# Side-chain replacements in a nanobody against a *Mycena* RlpA-like protein

The target was an RlpA-like protein double-psi beta-barrel domain-containing protein from *Mycena*.

Target sequence: MQFKFLALLSAFVTVAVAQELEDSGHLFIPDGALGSCGNPVLDTDLAVALGPAHWSDAFCGQTIQVAVQGSPSETVSVVVQDECLTCLKNQILLTPAAFTALIGNSPNKTIPVIYNLPE

Starting nanobody, numbered sequentially along the chain: QVQLVESGGGSAQPGGSLRLSCAVSGSVDYIFSLGWFRQAPGKQRELVARIFDYRPKPNYADSVKGRFTISRDNGWNTVYLQSNSLKPEDSAVYYCNVKSADDGSIDPYDYWGQGTQVTVSS

Modelled complex:
Amino acid sequence: MQFKFLALLSAFVTVAVAQELEDSGHLFIPDGALGSCGNPVLDTDLAVALGPAHWSDAFCGQTIQVAVQGSPSETVSVVVQDECLTCLKNQILLTPAAFTALIGNSPNKTIPVIYNLPE
Amino acid sequence: QVQLVESGGGSAQPGGSLRLSCAVSGSVDYIFSLGWFRQAPGKQRELVARIFDYRPKPNYADSVKGRFTISRDNGWNTVYLQSNSLKPEDSAVYYCNVKSADDGSIDPYDYWGQGTQVTVSS
């Protein structure tokens, strides 16, 4: 009884810090250009560019989870590879591969997303 | 449909300058990038310079950095390449490029101009 409670409480406390951010995700076409992390970013990479409000060099190469709003359990893992200098608030940019993974063959170039920052 | 018309090519002496222009016309739903590529005989087409929609700083090939300057108008109707300190190695056909996608797809595609010859004498 008591052993099971202590283990569950400890695990719960360590996970409770993640912040969910909501805004629009916009398609971008990097076409192999060097991103702000110093790596080529391919259209076929599962990659994200973060806006100025959330950008940090420390996030480079780290993975975040992105989902369409309304389907939060259907996440796509994307790697932070670039900064979006035109993004406002919590907006992000997503590669074509990330868009296809999120919404399939939909023609939408902007989608409502929910995501977390690294850590 | 998008049409790209290059101008400003021609001959120059080493150390000279040329200004290339590309007029972008037609129905363009989205512009993701626009810029210049070049192809010398027997070589693959290579990037020279381009501007992406999501950042203000242009991207340049190492071989032209500090010598060439790309710019555009605010309406994305014209892109320019100011080519200074020209070398014989800069001799190529220069192509204007627009990367776009229509409303029906997220798949990008390229529009290309017909090309303008730049020849730098030895």

All structures and binding effects described here were predicted by computation rather than measured.

## Trial 1: S105L and I106W

The predicted effect of S105L with I106W was strongly unfavorable for binding. In the binder's CDR3, the Ser105 backbone had hydrogen-bonded to target Lys109, and Ile106 had packed against target Leu27 and Pro107. The variant could not be placed reliably. Tryptophan may have been too bulky, although it was not tested alone.

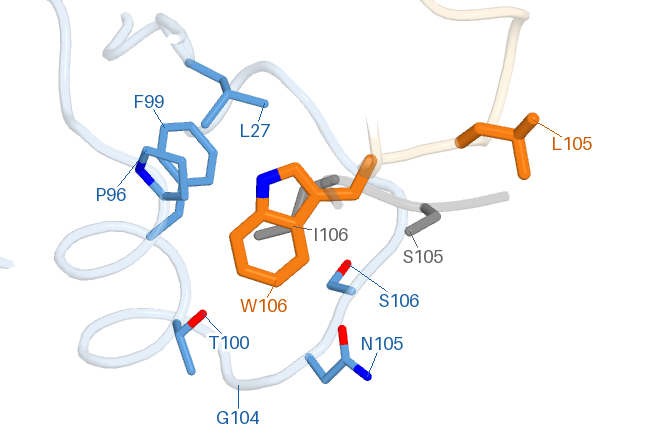
I106W and S105L near target Leu27 and Phe99, with old side chains gray, new ones orange and target residues blue. Throughout, dashed lines are the polar contacts of just the one model drawn; a bond that most other predictions lack is treated as absent in the text.

## Trial 2: R55L and K99R

Compared with the working design, still the starting nanobody, the R55L/K99R variant was predicted to bind far more weakly. Binder Arg55 (CDR2) had formed a salt bridge with target Asp82, and binder Lys99 (CDR3) another with Asp31 while lying against Ile29. Leucine removed a charge and arginine reshaped one, and no dependable complex emerged.

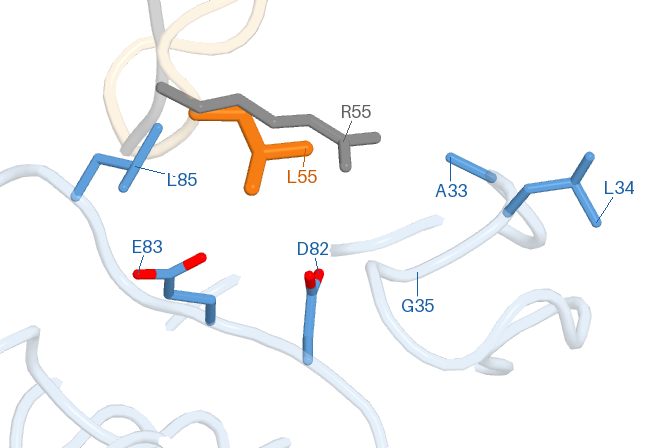
R55L near target Leu34 and Asp82, with the variant overlaid on the earlier pose.

## Trial 3: F52L and Y54D

What F52L and Y54D did to predicted binding was reduce it. In CDR2, Phe52 had rested on target Pro30 and Ala33, and Tyr54 on target Phe28 and Leu93. The new pose was uncertain, but losing both rings and bringing a carboxylate to a nonpolar surface was plausibly costly.

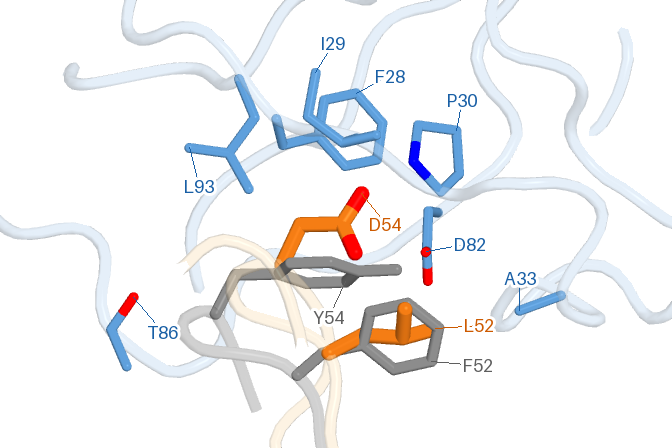
Y54D and F52L near target Phe28, Pro30 and Leu93, overlaid on the earlier pose.

## Trial 4: F52M and D103V

The binder was altered by F52M and D103V, and its predicted grip loosened greatly. Flexible methionine replaced the ring against target Pro30 and Ala33, while valine replaced a CDR3 aspartate that only grazed target Pro107 and Lys109. Without a trustworthy pose, the contacts could not explain the loss.

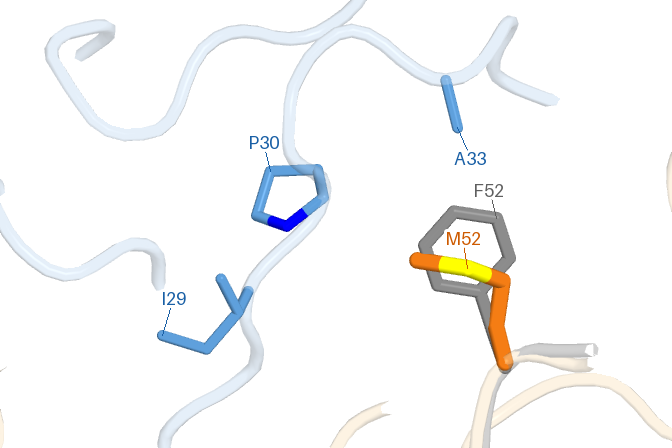
F52M beside target Ile29, Pro30 and Ala33.

## Trial 5: Y54K and I106V

Y54K with I106V had a very unfavorable computed effect. Lysine brought charge to the target's Phe28 and Leu93 surface, and valine shortened the side chain meeting target Leu27 and Pro107. Either could have weakened hydrophobic packing, but the variant's position remained unresolved.

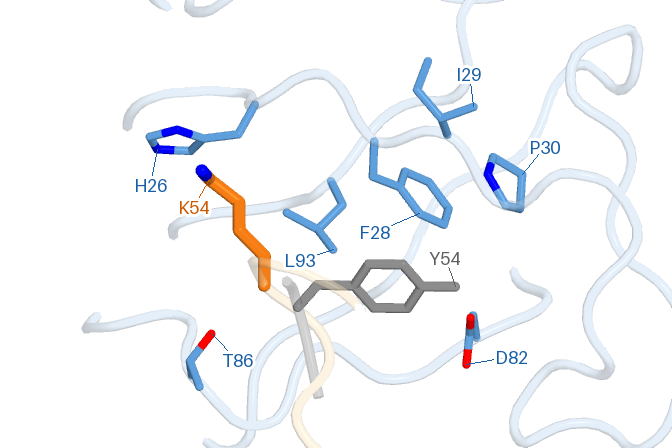
Y54K among target Phe28, Asp82 and Leu93.

## Trial 6: D103E and G104D

Against the working design, the D103E/G104D variant was predicted to bind more tightly. Before and after, binder position 103 only brushed target Pro107 and Lys109, and position 104 only Pro107. More negative charge near Lys109 might have helped, but the contacts showed no clear cause. Both replacements entered the working design.

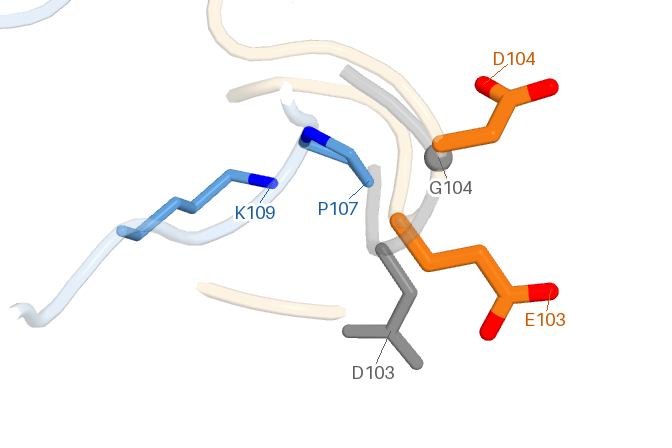
D103E and G104D near target Pro107 and Lys109.

## Trial 7: R50K and R55F

R50K and R55F sharply reduced predicted binding. In CDR2, Arg50 had paired with target Asp31, while Arg55 had paired with Asp82 and hydrogen-bonded to the Leu34 backbone. Lysine offered a shorter reach, and phenylalanine neither charge nor a side-chain donor. No reliable binding mode was found.

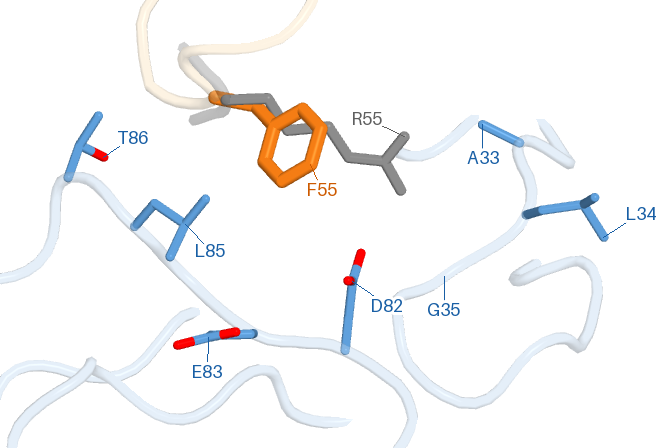
R55F near target Leu34 and Asp82, overlaid on the earlier pose.

## Trial 8: Y54L and K99R

With Y54L and K99R, the binder's modelled hold became much looser and its placement doubtful. Leucine offered target Phe28 and Leu93 no flat ring, and arginine brought a broader charged group to target Ile29 and Asp31. K99R had now appeared in two large losses, though never alone.

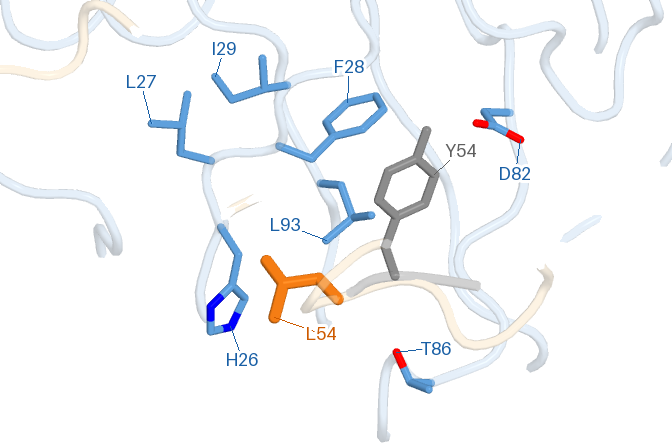
Y54L near target Phe28 and Leu93.

## Trial 9: Y54F and D104N

The expected effect of Y54F with D104N was unfavorable. Binder Phe54 kept the packing on target Phe28 and Leu93 and added Pro30, while Asn104, like the aspartate, scarcely met target Pro107. The ring apparently sufficed for packing, and the contacts left open whether the lost hydroxyl or the lost charge mattered.

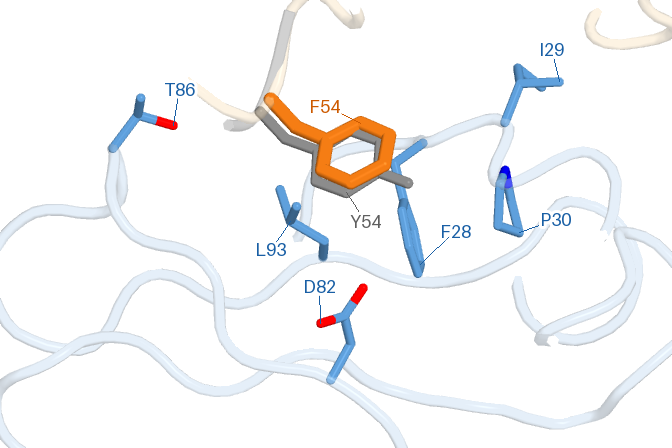
Y54F against target Phe28, Pro30 and Leu93.

## Trial 10: P56I and A101V

The P56I/A101V variant was predicted to bind more tightly than the working design. Ile56 in CDR2 packed on target Leu85, as proline had. Val101 in CDR3 kept alanine's faint contact with target Lys109 and also brushed Ile29, while binder Pro108 gained packing on target Pro96. The larger nonpolar side chains may have fitted more snugly, and both were carried forward.

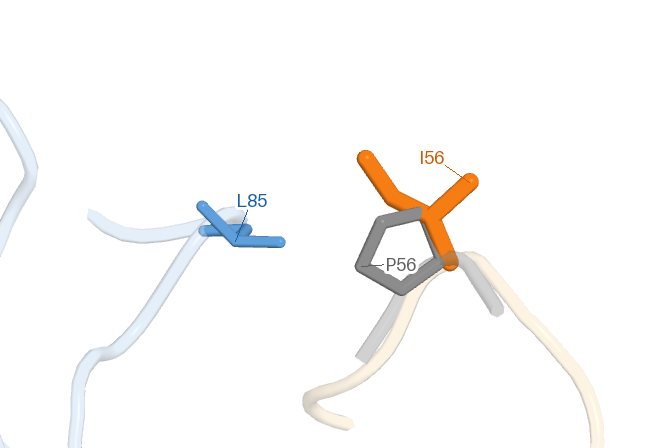
P56I beside target Leu85.

## Trial 11: R55P and I106L

Together, R55P and I106L cut predicted binding severely, leaving no credible pose. Proline could not reproduce the bonds from binder Arg55 to target Leu34 and Asp82, and it would have constrained the loop. Leucine moved the branch point of binder Ile106, which by then lay against target Leu27, Phe99 and Pro107.

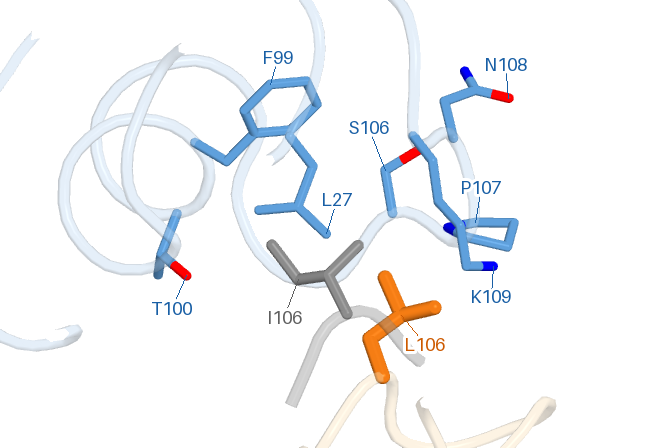
I106L near target Leu27, Phe99 and Pro107.

## Trial 12: Y30K and F52M

The binder received Y30K and F52M, and its computed grip loosened. Tyr30 in CDR1 had packed on target Lys109, whereas Lys30 made no lasting contact, perhaps because like charges repel. Binder Met52 still met target Pro30 and Ala33. A new salt bridge from binder Asp29 to target Lys109 and packing of binder Tyr54 on target Pro30 did not compensate.

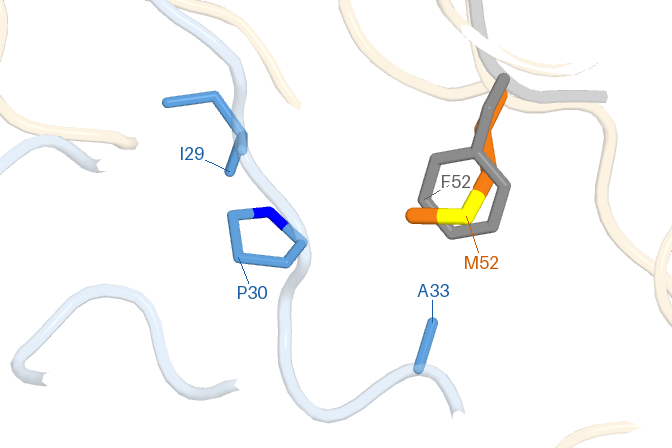
F52M with target Ile29, Pro30 and Ala33.

## Trial 13: Y30L and D53G

Y30L with D53G was unfavorable for predicted binding. Binder Leu30 still packed on target Lys109, and position 53 in CDR2 remained marginal to target Thr86. Binder Tyr54 gained a backbone hydrogen bond with target Leu85, and binder Arg55 met target Gly35, but binder Pro108 left target Pro96. Glycine's flexibility may have let the binder shift.

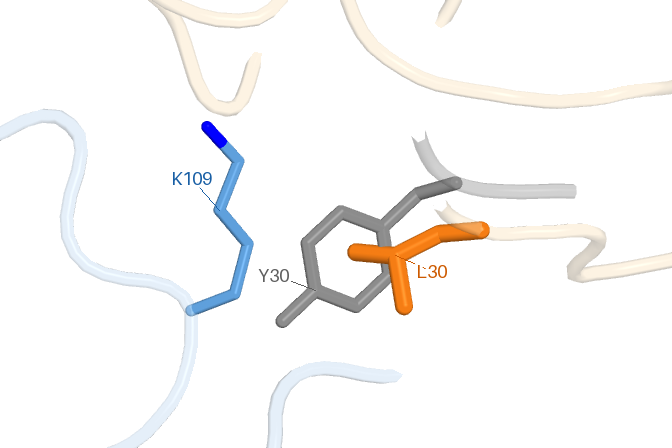
Y30L beside target Lys109.

## Trial 14: R55K and D104G

Relative to the working design, the R55K/D104G variant was expected to bind more tightly. Binder Lys55 kept the hydrogen bond to the target's Leu34 backbone but lost the Asp82 salt bridge, which was evidently dispensable here. The restored Gly104 lightly touched target Asn105 and Pro107.

Target Lys109 changed partners, losing hydrogen bonds to the backbone of binder Asp102, Glu103 and Ser105 but gaining a salt bridge with binder Asp29 and packing from binder Phe32. Binder Tyr54 also reached target Pro30. This rearrangement may explain the gain, though neither replacement could be credited alone. Both were kept.

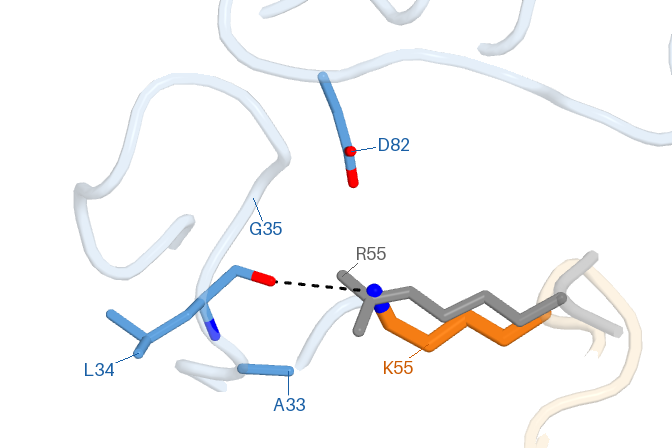
R55K near target Leu34 and Asp82.

## Trial 15: R50W and K55W

What R50W and K55W did to modelled binding was reduce it drastically. Binder Arg50 had engaged target Asp31 through a salt bridge, packing and a hydrogen bond to its backbone, and binder Lys55 had bonded to target Leu34. Bulky, uncharged rings probably suited these polar sites poorly, and the complex was left ill-defined.

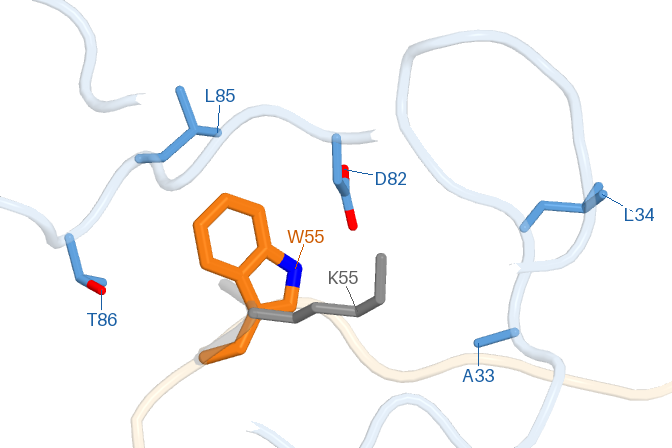
K55W near target Leu34 and Asp82, overlaid on the earlier pose.

## Trial 16: V101I and P108R

After V101I and P108R, the predicted grip was far looser and the pose unreliable. Binder Val101 had only skimmed target Leu27, Ile29 and Lys109, whereas Pro108 in CDR3 had packed on target Ile29, Asp43 and Pro96. Losing that compact, rigid ring seemed the likelier cause, despite the acidic partner available to arginine.

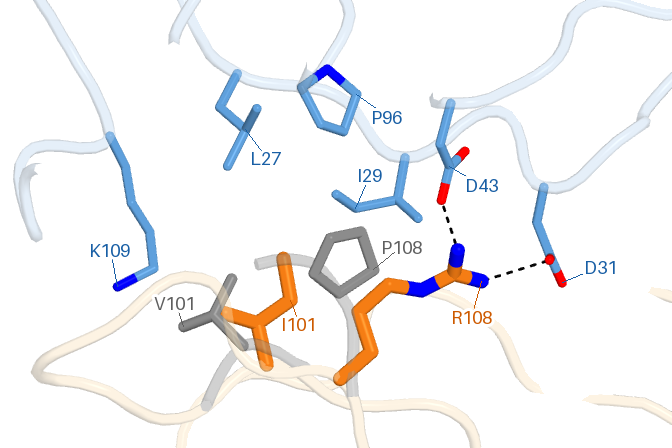
P108R and V101I near target Ile29, Asp43 and Pro96.

## Trial 17: R50W and G104L

The computed effect of R50W with G104L was strongly unfavorable, and no convincing pose remained. Tryptophan again removed the charge facing target Asp31, while leucine added bulk where glycine had just reached target Asn105 and Pro107. The repeated loss suggested that binder Arg50 mattered, without isolating it.

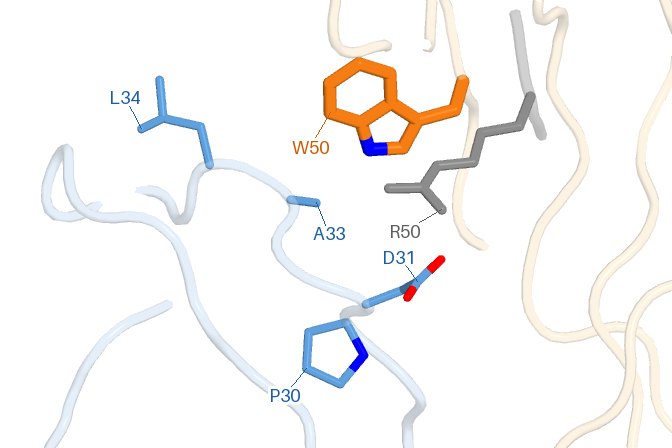
R50W near target Pro30 and Asp31.

## Trial 18: F52Y and Y54W

The F52Y/Y54W variant was predicted to bind much more weakly than the working design. Binder Tyr52 kept target Ala33 but lost Pro30. Binder Trp54 retained target Phe28, Pro30 and Leu93, added Ile29 and hydrogen-bonded to Asp82. At target Lys109, binder Val101 gained packing and binder Phe32 lost it. The enlarged rings may have disturbed the fit despite the added contacts.

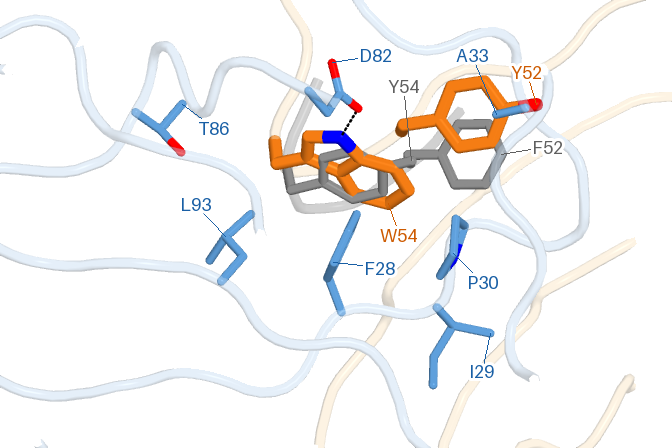
Y54W and F52Y near target Phe28, Pro30, Ala33 and Asp82.

## What the target wants from a binder

The best design came from trial 14 and carried R55K, P56I, A101V and D103E. It had a confidently modelled interface and was predicted to bind far better than the starting nanobody.

Final sequence: QVQLVESGGGSAQPGGSLRLSCAVSGSVDYIFSLGWFRQAPGKQRELVARIFDYKIKPNYADSVKGRFTISRDNGWNTVYLQSNSLKPEDSAVYYCNVKSVDEGSIDPYDYWGQGTQVTVSS

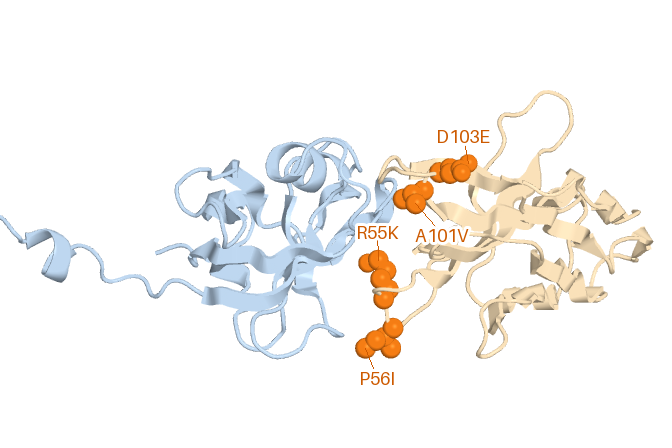
The final complex, with the target pale blue, the binder pale orange and side chains that differ from the start as orange spheres.

The predictions favored positive charge around target Asp31, supplied by binder Arg50 and Lys99. At binder position 55 they favored a long, basic hydrogen-bond donor for the target's Leu34 backbone, with no need for a bridge to Asp82. Target Lys109 was best served by the acidic Asp29 and aromatic Tyr30 and Phe32 of CDR1.

The remaining contacts called for closely fitted, largely nonpolar side chains. Binder Phe52 covered target Pro30 and Ala33, Tyr54 covered Phe28, Pro30 and Leu93, and Ile56 met Leu85. Binder Phe32, Ile106 and Pro108 lay across the target surface formed by Leu27, Ile29, Pro96, Phe99 and Pro107.

Predicted gains came from modest replacements at binder positions 55, 56, 101, 103 and 104. The predictions argued against changing Arg50, Lys99, Ile106 or Pro108, placing charge at 54 or a nonpolar residue at 55, and enlarging the rings at 52 and 54 together. Because every trial paired its replacements, these preferences for individual positions remained inferences.